Reading a nanobody interface on the toxin RelE

The target was RelE, the toxin of a toxin–antitoxin addiction module, here from a candidate phylum of bacteria. Its site combined an exposed strand near the N-terminus with neighboring helices and loops. The binder was a 124-residue nanobody, numbered sequentially along its chain rather than by an antibody scheme.

Target sequence: MPLDSSYSIVVDKKFHKYIEKNLPQQLKKVFDRKLGYLSENPSHPSLNTNPYNVSNKTLKYLGVDAVYEFYINRGFRCIFYVIRAKKQIILAFVGNHEDVKRRFG

Starting nanobody: EVQLVESGGGLVRAGGSLRLSCAASLRTSSDDFYYIGWFRQDPGKEREFVAAIWWNVDGTSYPDSVKGRFTISKDNARNAVYLQMNNLKPEDTAVYYCAVSRAGSRRPELYDYWGQGTQVTVSS

Computed backbone of the complex, before any changes:
Amino acid sequence: MPLDSSYSIVVDKKFHKYIEKNLPQQLKKVFDRKLGYLSENPSHPSLNTNPYNVSNKTLKYLGVDAVYEFYINRGFRCIFYVIRAKKQIILAFVGNHEDVKRRFG
Amino acid sequence: EVQLVESGGGLVRAGGSLRLSCAASLRTSSDDFYYIGWFRQDPGKEREFVAAIWWNVDGTSYPDSVKGRFTISKDNARNAVYLQMNNLKPEDTAVYYCAVSRAGSRRPELYDYWGQGTQVTVSS
Repeated sequence: MPLDSSYSIVVDKKFHKYIEKNLPQQLKKVFDRKLGYLSENPSHPSLNTNPYNVSNKTLKYLGVDAVYEFYINRGFRCIFYVIRAKKQIILAFVGNHEDVKRRFG
Repeated sequence: EVQLVESGGGLVRAGGSLRLSCAASLRTSSDDFYYIGWFRQDPGKEREFVAAIWWNVDGTSYPDSVKGRFTISKDNARNAVYLQMNNLKPEDTAVYYCAVSRAGSRRPELYDYWGQGTQVTVSS
């Protein structure tokens, strides 16, 4: 089932720190535009949202139904969680391939 | 904690423009994200989402009914959010409210703080 505009976006407490730590300054405007697309419609075609494969054990530990990603550019991505019963998206992490693998992998 | 005051409403002919302002007393914090929205309401109806912007970043959202005609913007230095409304139609007539949420949402029940509202009337 695709995500839609009925989903509310919640920001994890540490998300701003991941932006500061992991997101290059020149990509902040790109991220802002992508967040705009996400806020408009999580399935916005320009966002290229994809499921991010994690184990069922990880989903249970996180207390979420699914993990998704969208690309900020070819090297950087944003990770978010979905809780379908609440129609809730949780912005969780930003980083490059190495950062994401270190955190989730 | 958060105070919101709308201004800029009034009477305008169809096809005209108005600019609404929302003075917002937000505290700056690296731990908090705020989503500031405009809603409008006809008597006896539910509040309708009109536009929203993230305070901490520049992400915006609009429904199809106003996309291309309305533009939300912000001035962090003046603690203000603006709604530029162009090509106004009689169906845009409503009380317009500024509101704040910690979630990026179009659902009015997820907004914790609301202004008093400003009347916009569009005559044909």

All structures and binding effects here were computed estimates, and experiments would be needed to confirm them.

In the starting complex, the binder's CDR1 lay against target Val11 and His16, while Trp54 in CDR2 rested on target Ile9, Val11 and Leu35. CDR3 ran beside the target strand, and framework Lys67 formed a salt bridge with target Glu40. Each variant added one mutation to the baseline, the best design up to that point, and was compared with it.

The first variant, S105Y, changed a CDR3 serine that lay against target Ser8 and hydrogen-bonded to it. Our model suggested that S105Y hindered recognition of the target, and it was dropped. No reliable pose emerged, but a large ring may have been unable to fit where the short hydroxyl side chain had sat.

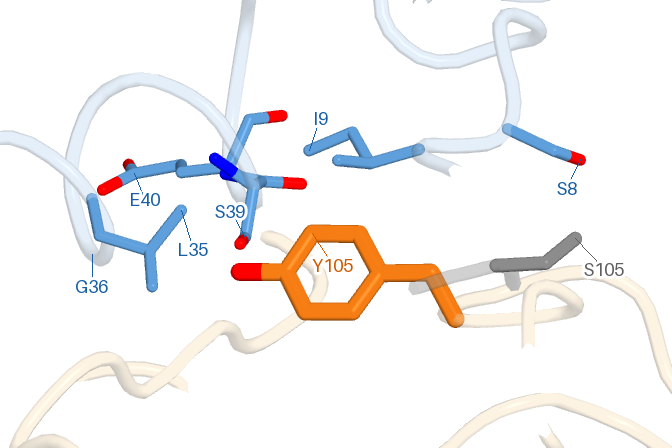
S105Y laid onto the earlier pose near target Ser8, Ile9 and Ser39, with the old side chain gray, the new one orange and target residues blue. Here and below, any dashes link polar atoms that lie close in one sampled model; only those that persist from model to model count as bonds in the text.

Y35R replaced a CDR1 tyrosine that only grazed target Ser39. Our calculations indicated that it strongly disfavored complex formation, so Tyr35 stayed. The variant could not be placed with confidence. So light a contact hardly explained the loss, and the ring may also have supported the binder's own loops.

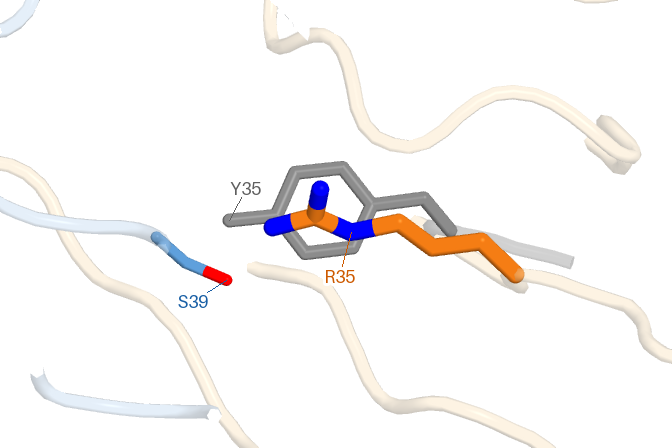
Y35R beside target Ser39.

In CDR2, G59Y replaced a glycine that brushed target Asp32 and Gly36. The predicted effect was lower affinity, and the mutation was discarded. The binding arrangement became uncertain, perhaps because the backbone lay too close to the target helix to admit a tyrosine.

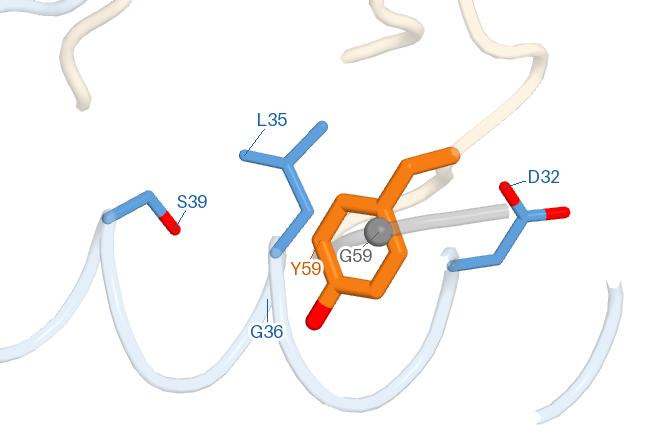
G59Y with target Asp32, Leu35, Gly36 and Ser39.

A103Y enlarged a CDR3 alanine in faint contact with target Ile9 and Val10. The model suggested that it impaired recognition, leaving the baseline unchanged. Without a dependable pose the cause was open, though crowding against the target strand was plausible.

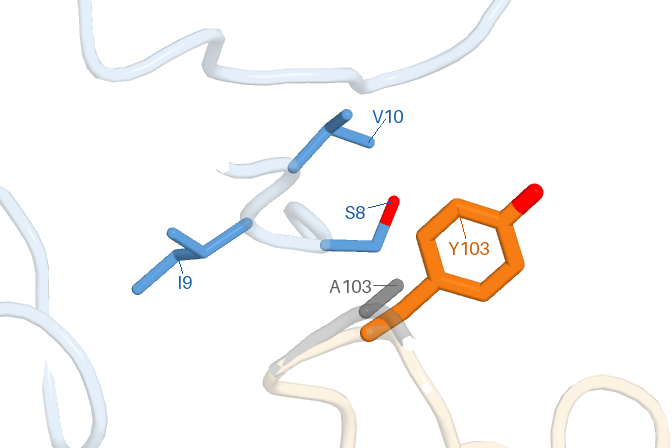
A103Y alongside target Ser8, Ile9 and Val10.

S30T added a methyl group to a CDR1 serine that just reached target His16. The calculations indicated that it was about neutral toward complex formation, and it was not kept. Thr30 touched the histidine just as lightly, so the methyl apparently found little to do. A new hydrogen bond elsewhere, from binder Arg107 to the backbone of target Lys86, brought no evident benefit.

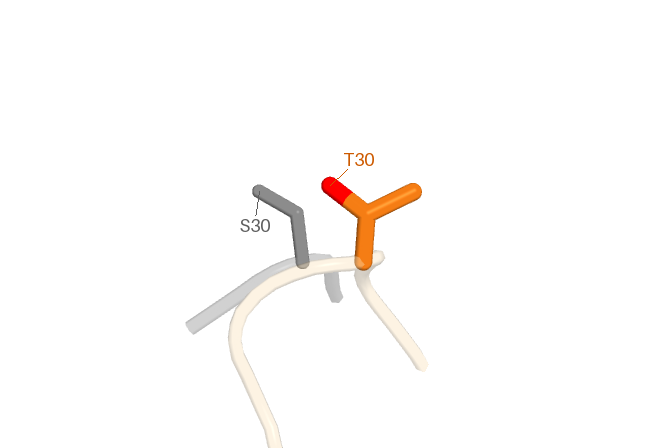
S30T, with the old binder laid onto the new pose and no target residue near enough to draw.

S105R returned to the CDR3 serine that hydrogen-bonded to target Ser8. Here the prediction was a drop in affinity, and the serine remained. Again there was no trustworthy pose. Since arginine and tyrosine differ in chemistry but are both large, limited room or loss of the serine's hydrogen bond could have explained both results.

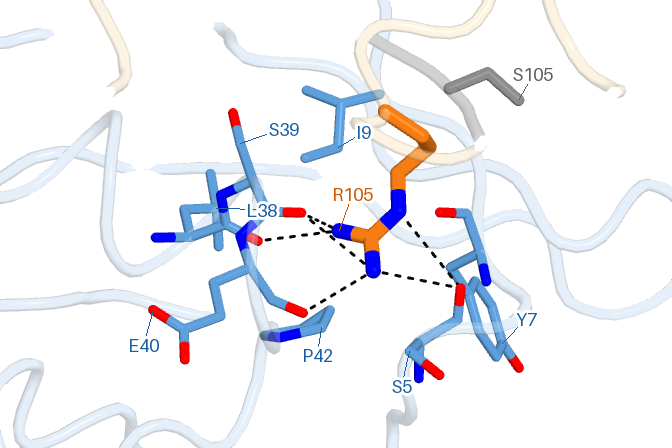
S105R among target residues including Tyr7, Ile9, Ser39 and Glu40.

Next door in CDR3, R106H replaced an arginine that skimmed target Ser5, Ser39 and Glu40. Our model suggested that it greatly enhanced recognition, and this variant became the baseline. His106 packed against Glu40 and hydrogen-bonded to the backbone of Ser39. Binder Tyr35 also settled onto Ser39, and binder Ser61 gained hydrogen bonds to the backbone of target Gly36 and Glu40. The compact ring probably let the binder seat more closely than the long, flexible arginine had, even though arginine's charge might have seemed the natural match for a glutamate.

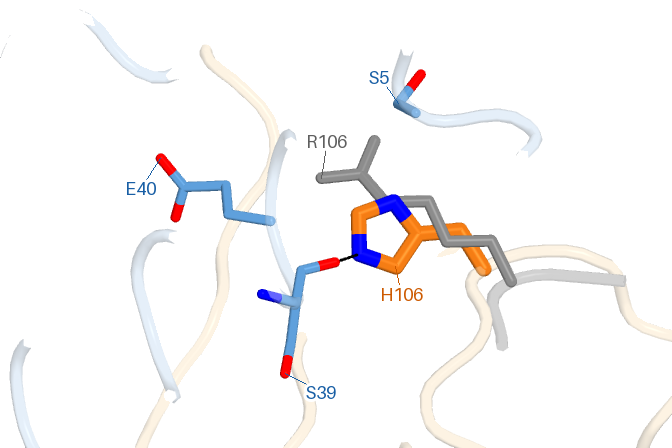
R106H with target Ser5, Ser39 and Glu40.

G59A gave a methyl group to the CDR2 glycine lying lightly against target Asp32 and Gly36. Our calculations indicated that it favored complex formation, and it joined R106H in the baseline. Ala59 packed on target Asp32 and Leu35. The methyl seemed to fill a gap too small for tyrosine, and it may also have steadied the loop, since alanine allows fewer backbone conformations than glycine.

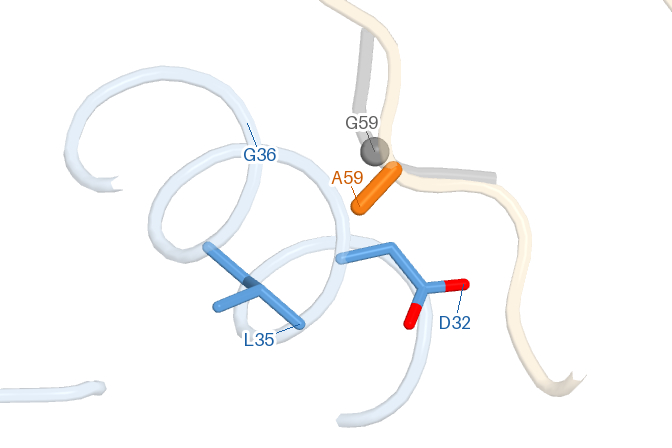
G59A against target Asp32, Leu35 and Gly36.

G104V altered a CDR3 glycine whose backbone hydrogen-bonded to the backbone of target Ile9. Predicted affinity fell sharply, and the glycine was retained. Val104 kept that bond and added packing on Ile9, but binder Trp54 lost its own packing on Ile9 and its hydrogen bond to target Ser39, while binder Tyr35 lifted off Ser39. The branched side chain apparently made its contact by displacing more valuable neighbors.

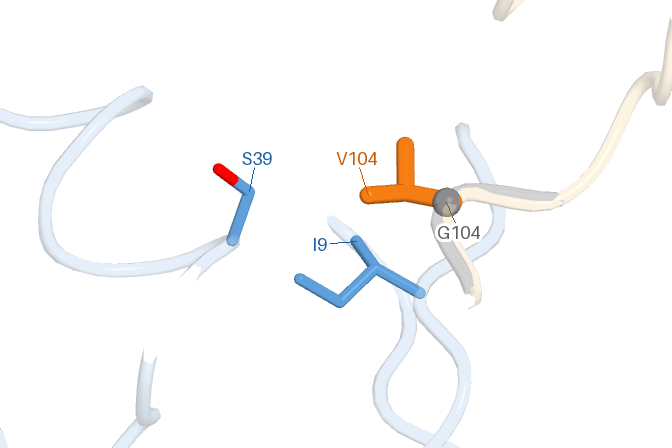
G104V with target Ile9 and Ser39.

A59Y exchanged the CDR2 alanine now resting on target Asp32 and Leu35. The model suggested that it severely hindered recognition, so Ala59 stayed. As with the earlier tyrosine here, no convincing pose was found, consistent with a space that held a methyl group but not a ring.

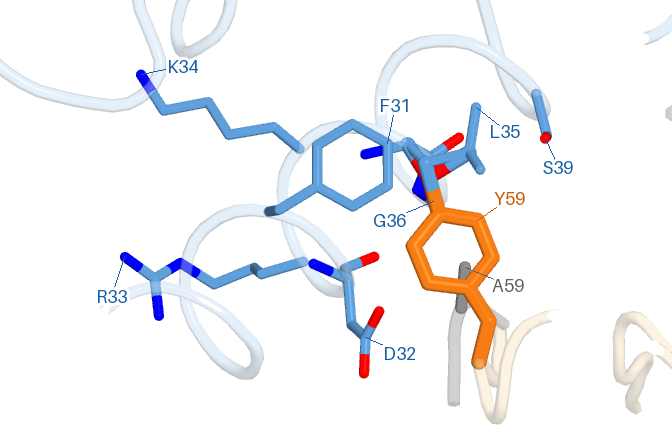
A59Y beside the target stretch from Phe31 to Gly36, along with Ser39.

A59S instead added a hydroxyl to that alanine, at the same contact with Asp32 and Leu35. The calculations showed little effect on complex formation, and the baseline stood. Ser59 preserved the packing and hydrogen-bonded to the backbone of target Asp32 and Gly36. However, binder Tyr35 lost its packing on target Ser39, and binder His106 lost its hydrogen bond there. Gains and losses may have canceled, and small size seemed to matter more than polarity.

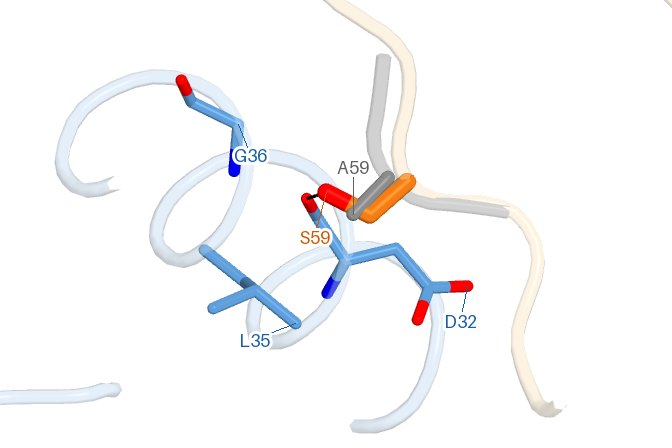
A59S with target Asp32, Leu35 and Gly36.

S30N put an amide in place of the CDR1 serine at the fringe of target His16. This left predicted affinity essentially unchanged, and it was not adopted. Asn30 made only the same glancing contact. Together with the threonine result, that suggested a peripheral position tolerant of modest polar side chains.

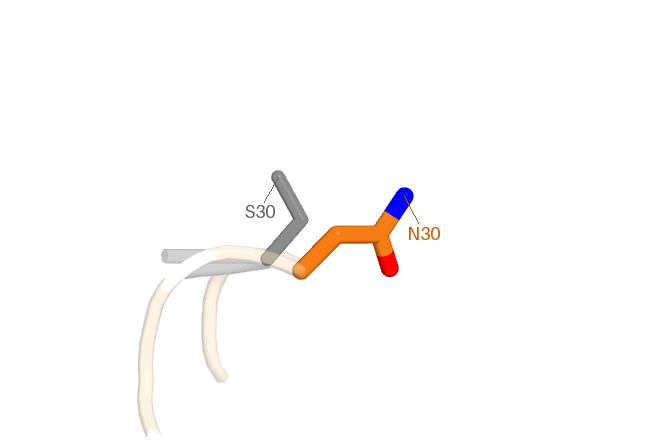
S30N, with no target residue close enough to be shown.

A103G removed the methyl from the CDR3 alanine, which in this baseline grazed target Ser8, Ile9 and Val10. Our model suggested that it badly weakened recognition, and it was rejected. Gly103 brushed only Ile9. The backbone of binder Tyr62 lost a hydrogen bond to target Glu40, while that of binder Ser30 gained one to target His16. These shifts did not readily explain so large an effect, but a glycine next to Gly104 may have left the loop too flexible.

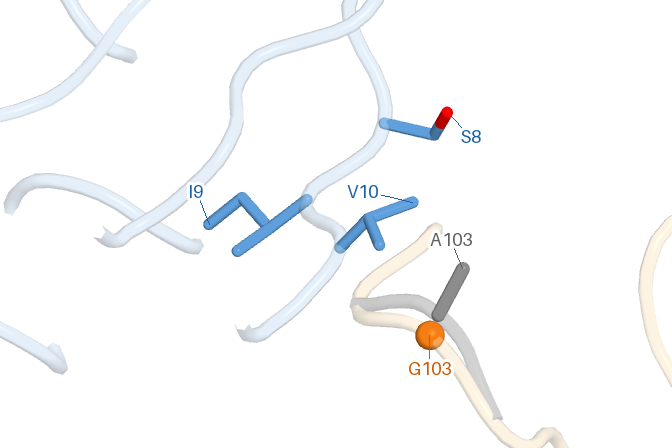
A103G near target Ser8, Ile9 and Val10.

V57G stripped the side chain from a CDR2 valine that by then made only slight contact with target Asp32 and Leu35. Our calculations indicated that it disfavored complex formation, so the valine stayed. Gly57 retained just a light touch on Asp32. The valine may have helped cover the hydrophobic leucine or shape CDR2.

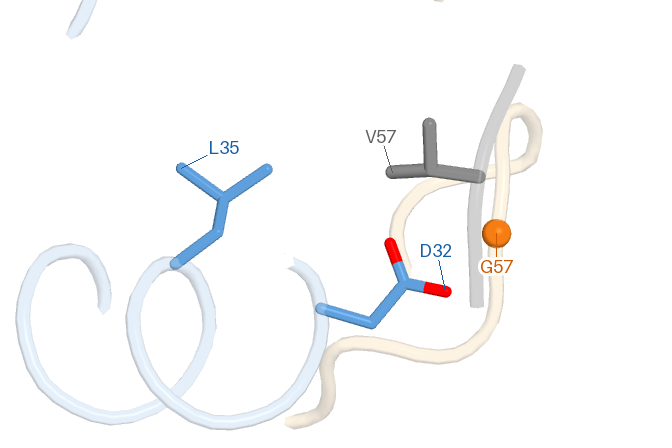
V57G with target Asp32 and Leu35.

Y35R was then tried on the current baseline, where the CDR1 tyrosine packed against target Ser39. The mutation lowered predicted affinity steeply and was again discarded, with no well-defined pose. The similar result in both backgrounds suggested that a flexible, charged chain could not substitute for this ring, however closely the ring met the target.

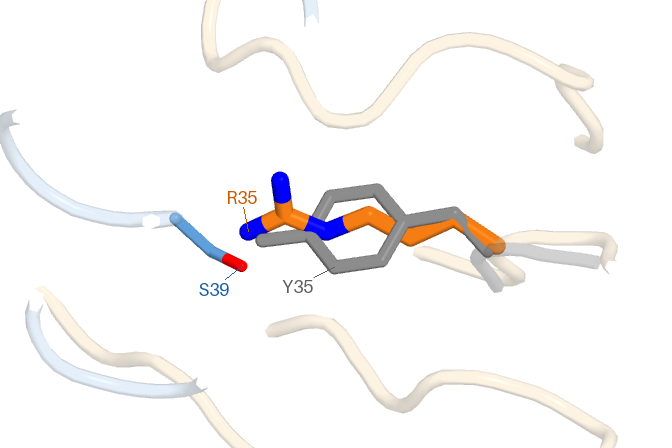
Y35R and target Ser39 in the updated background.

A103T placed a small branched residue at the CDR3 alanine that skirted target Ser8, Ile9 and Val10. The model suggested that it scarcely affected recognition, and it was not carried forward. Thr103 made the same light contacts, although hydrogen bonds from binder Tyr62 to target Glu40 and from binder His106 to target Ser39 disappeared. The position thus seemed to need some side chain, but a small one. The Tyr62 bond, lost here at little cost, was unlikely to explain the glycine result alone.

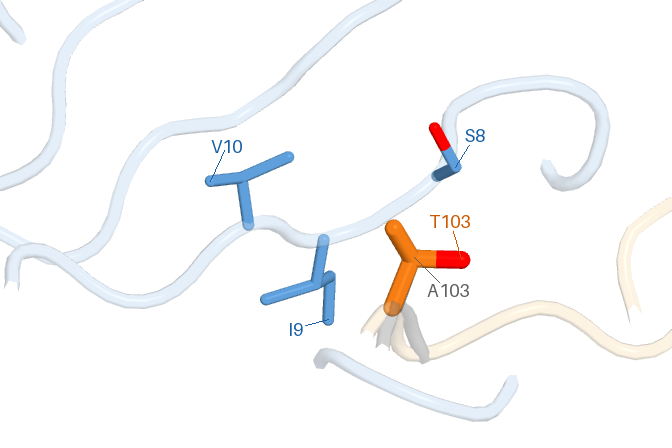
A103T along target Ser8, Ile9 and Val10.

F33W enlarged a CDR1 phenylalanine that packed on target Val11 and His16. Our calculations indicated that it strongly favored complex formation, and it became the baseline. Trp33 kept those contacts and reached target Phe15 and Ile19, while binder Ser30 came to rest against His16. The broader indole ring probably buried hydrophobic surface that phenylalanine had left uncovered, outweighing the loss of the hydrogen bond from binder His106 to target Ser39.

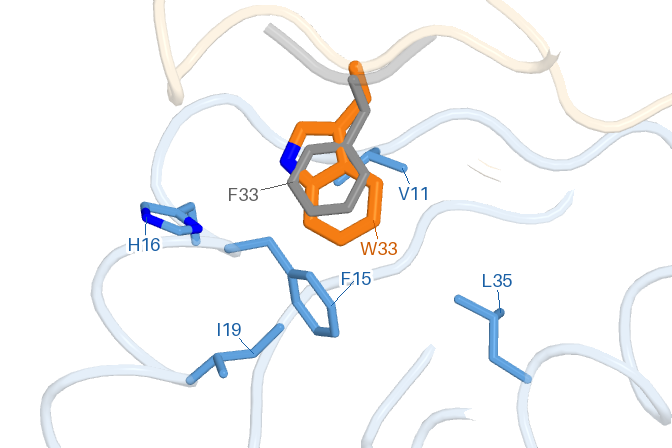
F33W among target Val11, Phe15, His16, Ile19 and Leu35.

This variant, combining R106H, G59A and F33W, was the best design overall. It was predicted to bind far better than the starting nanobody, with a confidently modelled interface.

Final nanobody: EVQLVESGGGLVRAGGSLRLSCAASLRTSSDDWYYIGWFRQDPGKEREFVAAIWWNVDATSYPDSVKGRFTISKDNARNAVYLQMNNLKPEDTAVYYCAVSRAGSHRPELYDYWGQGTQVTVSS

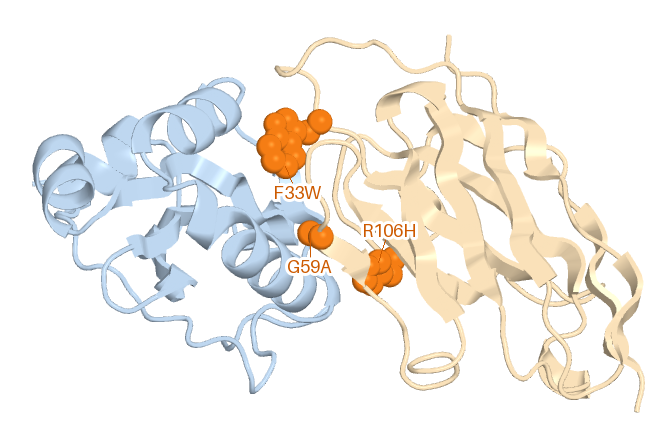
The final complex, with the target pale blue, the binder pale orange and the side chains that differ from the start as orange spheres.

Taken together, the predictions favored large aromatic side chains where the target offered hydrophobic surface. Binder Trp33 covered target Val11, Phe15, His16 and Ile19, while binder Trp54, never itself mutated, lay on Ile9, Val11 and Leu35. Around target Ser39 and Glu40, the rings of binder Tyr35 and His106 fared better than arginine. Binder Ser61, Tyr62 and Lys67 supplied polar contacts to target Gly36 and Glu40, though their individual worth was untested.

Where the chains ran close, the predictions favored small residues in the binder: alanine or serine at 59, alanine or threonine at 103, glycine at 104 for backbone pairing with target Ile9, and serine at 105. Position 30 accepted each polar residue tried. The changes to avoid were added bulk at 59 and 103 to 105 beyond those residues, arginine at 35, and trimming 57 or 103 down to glycine.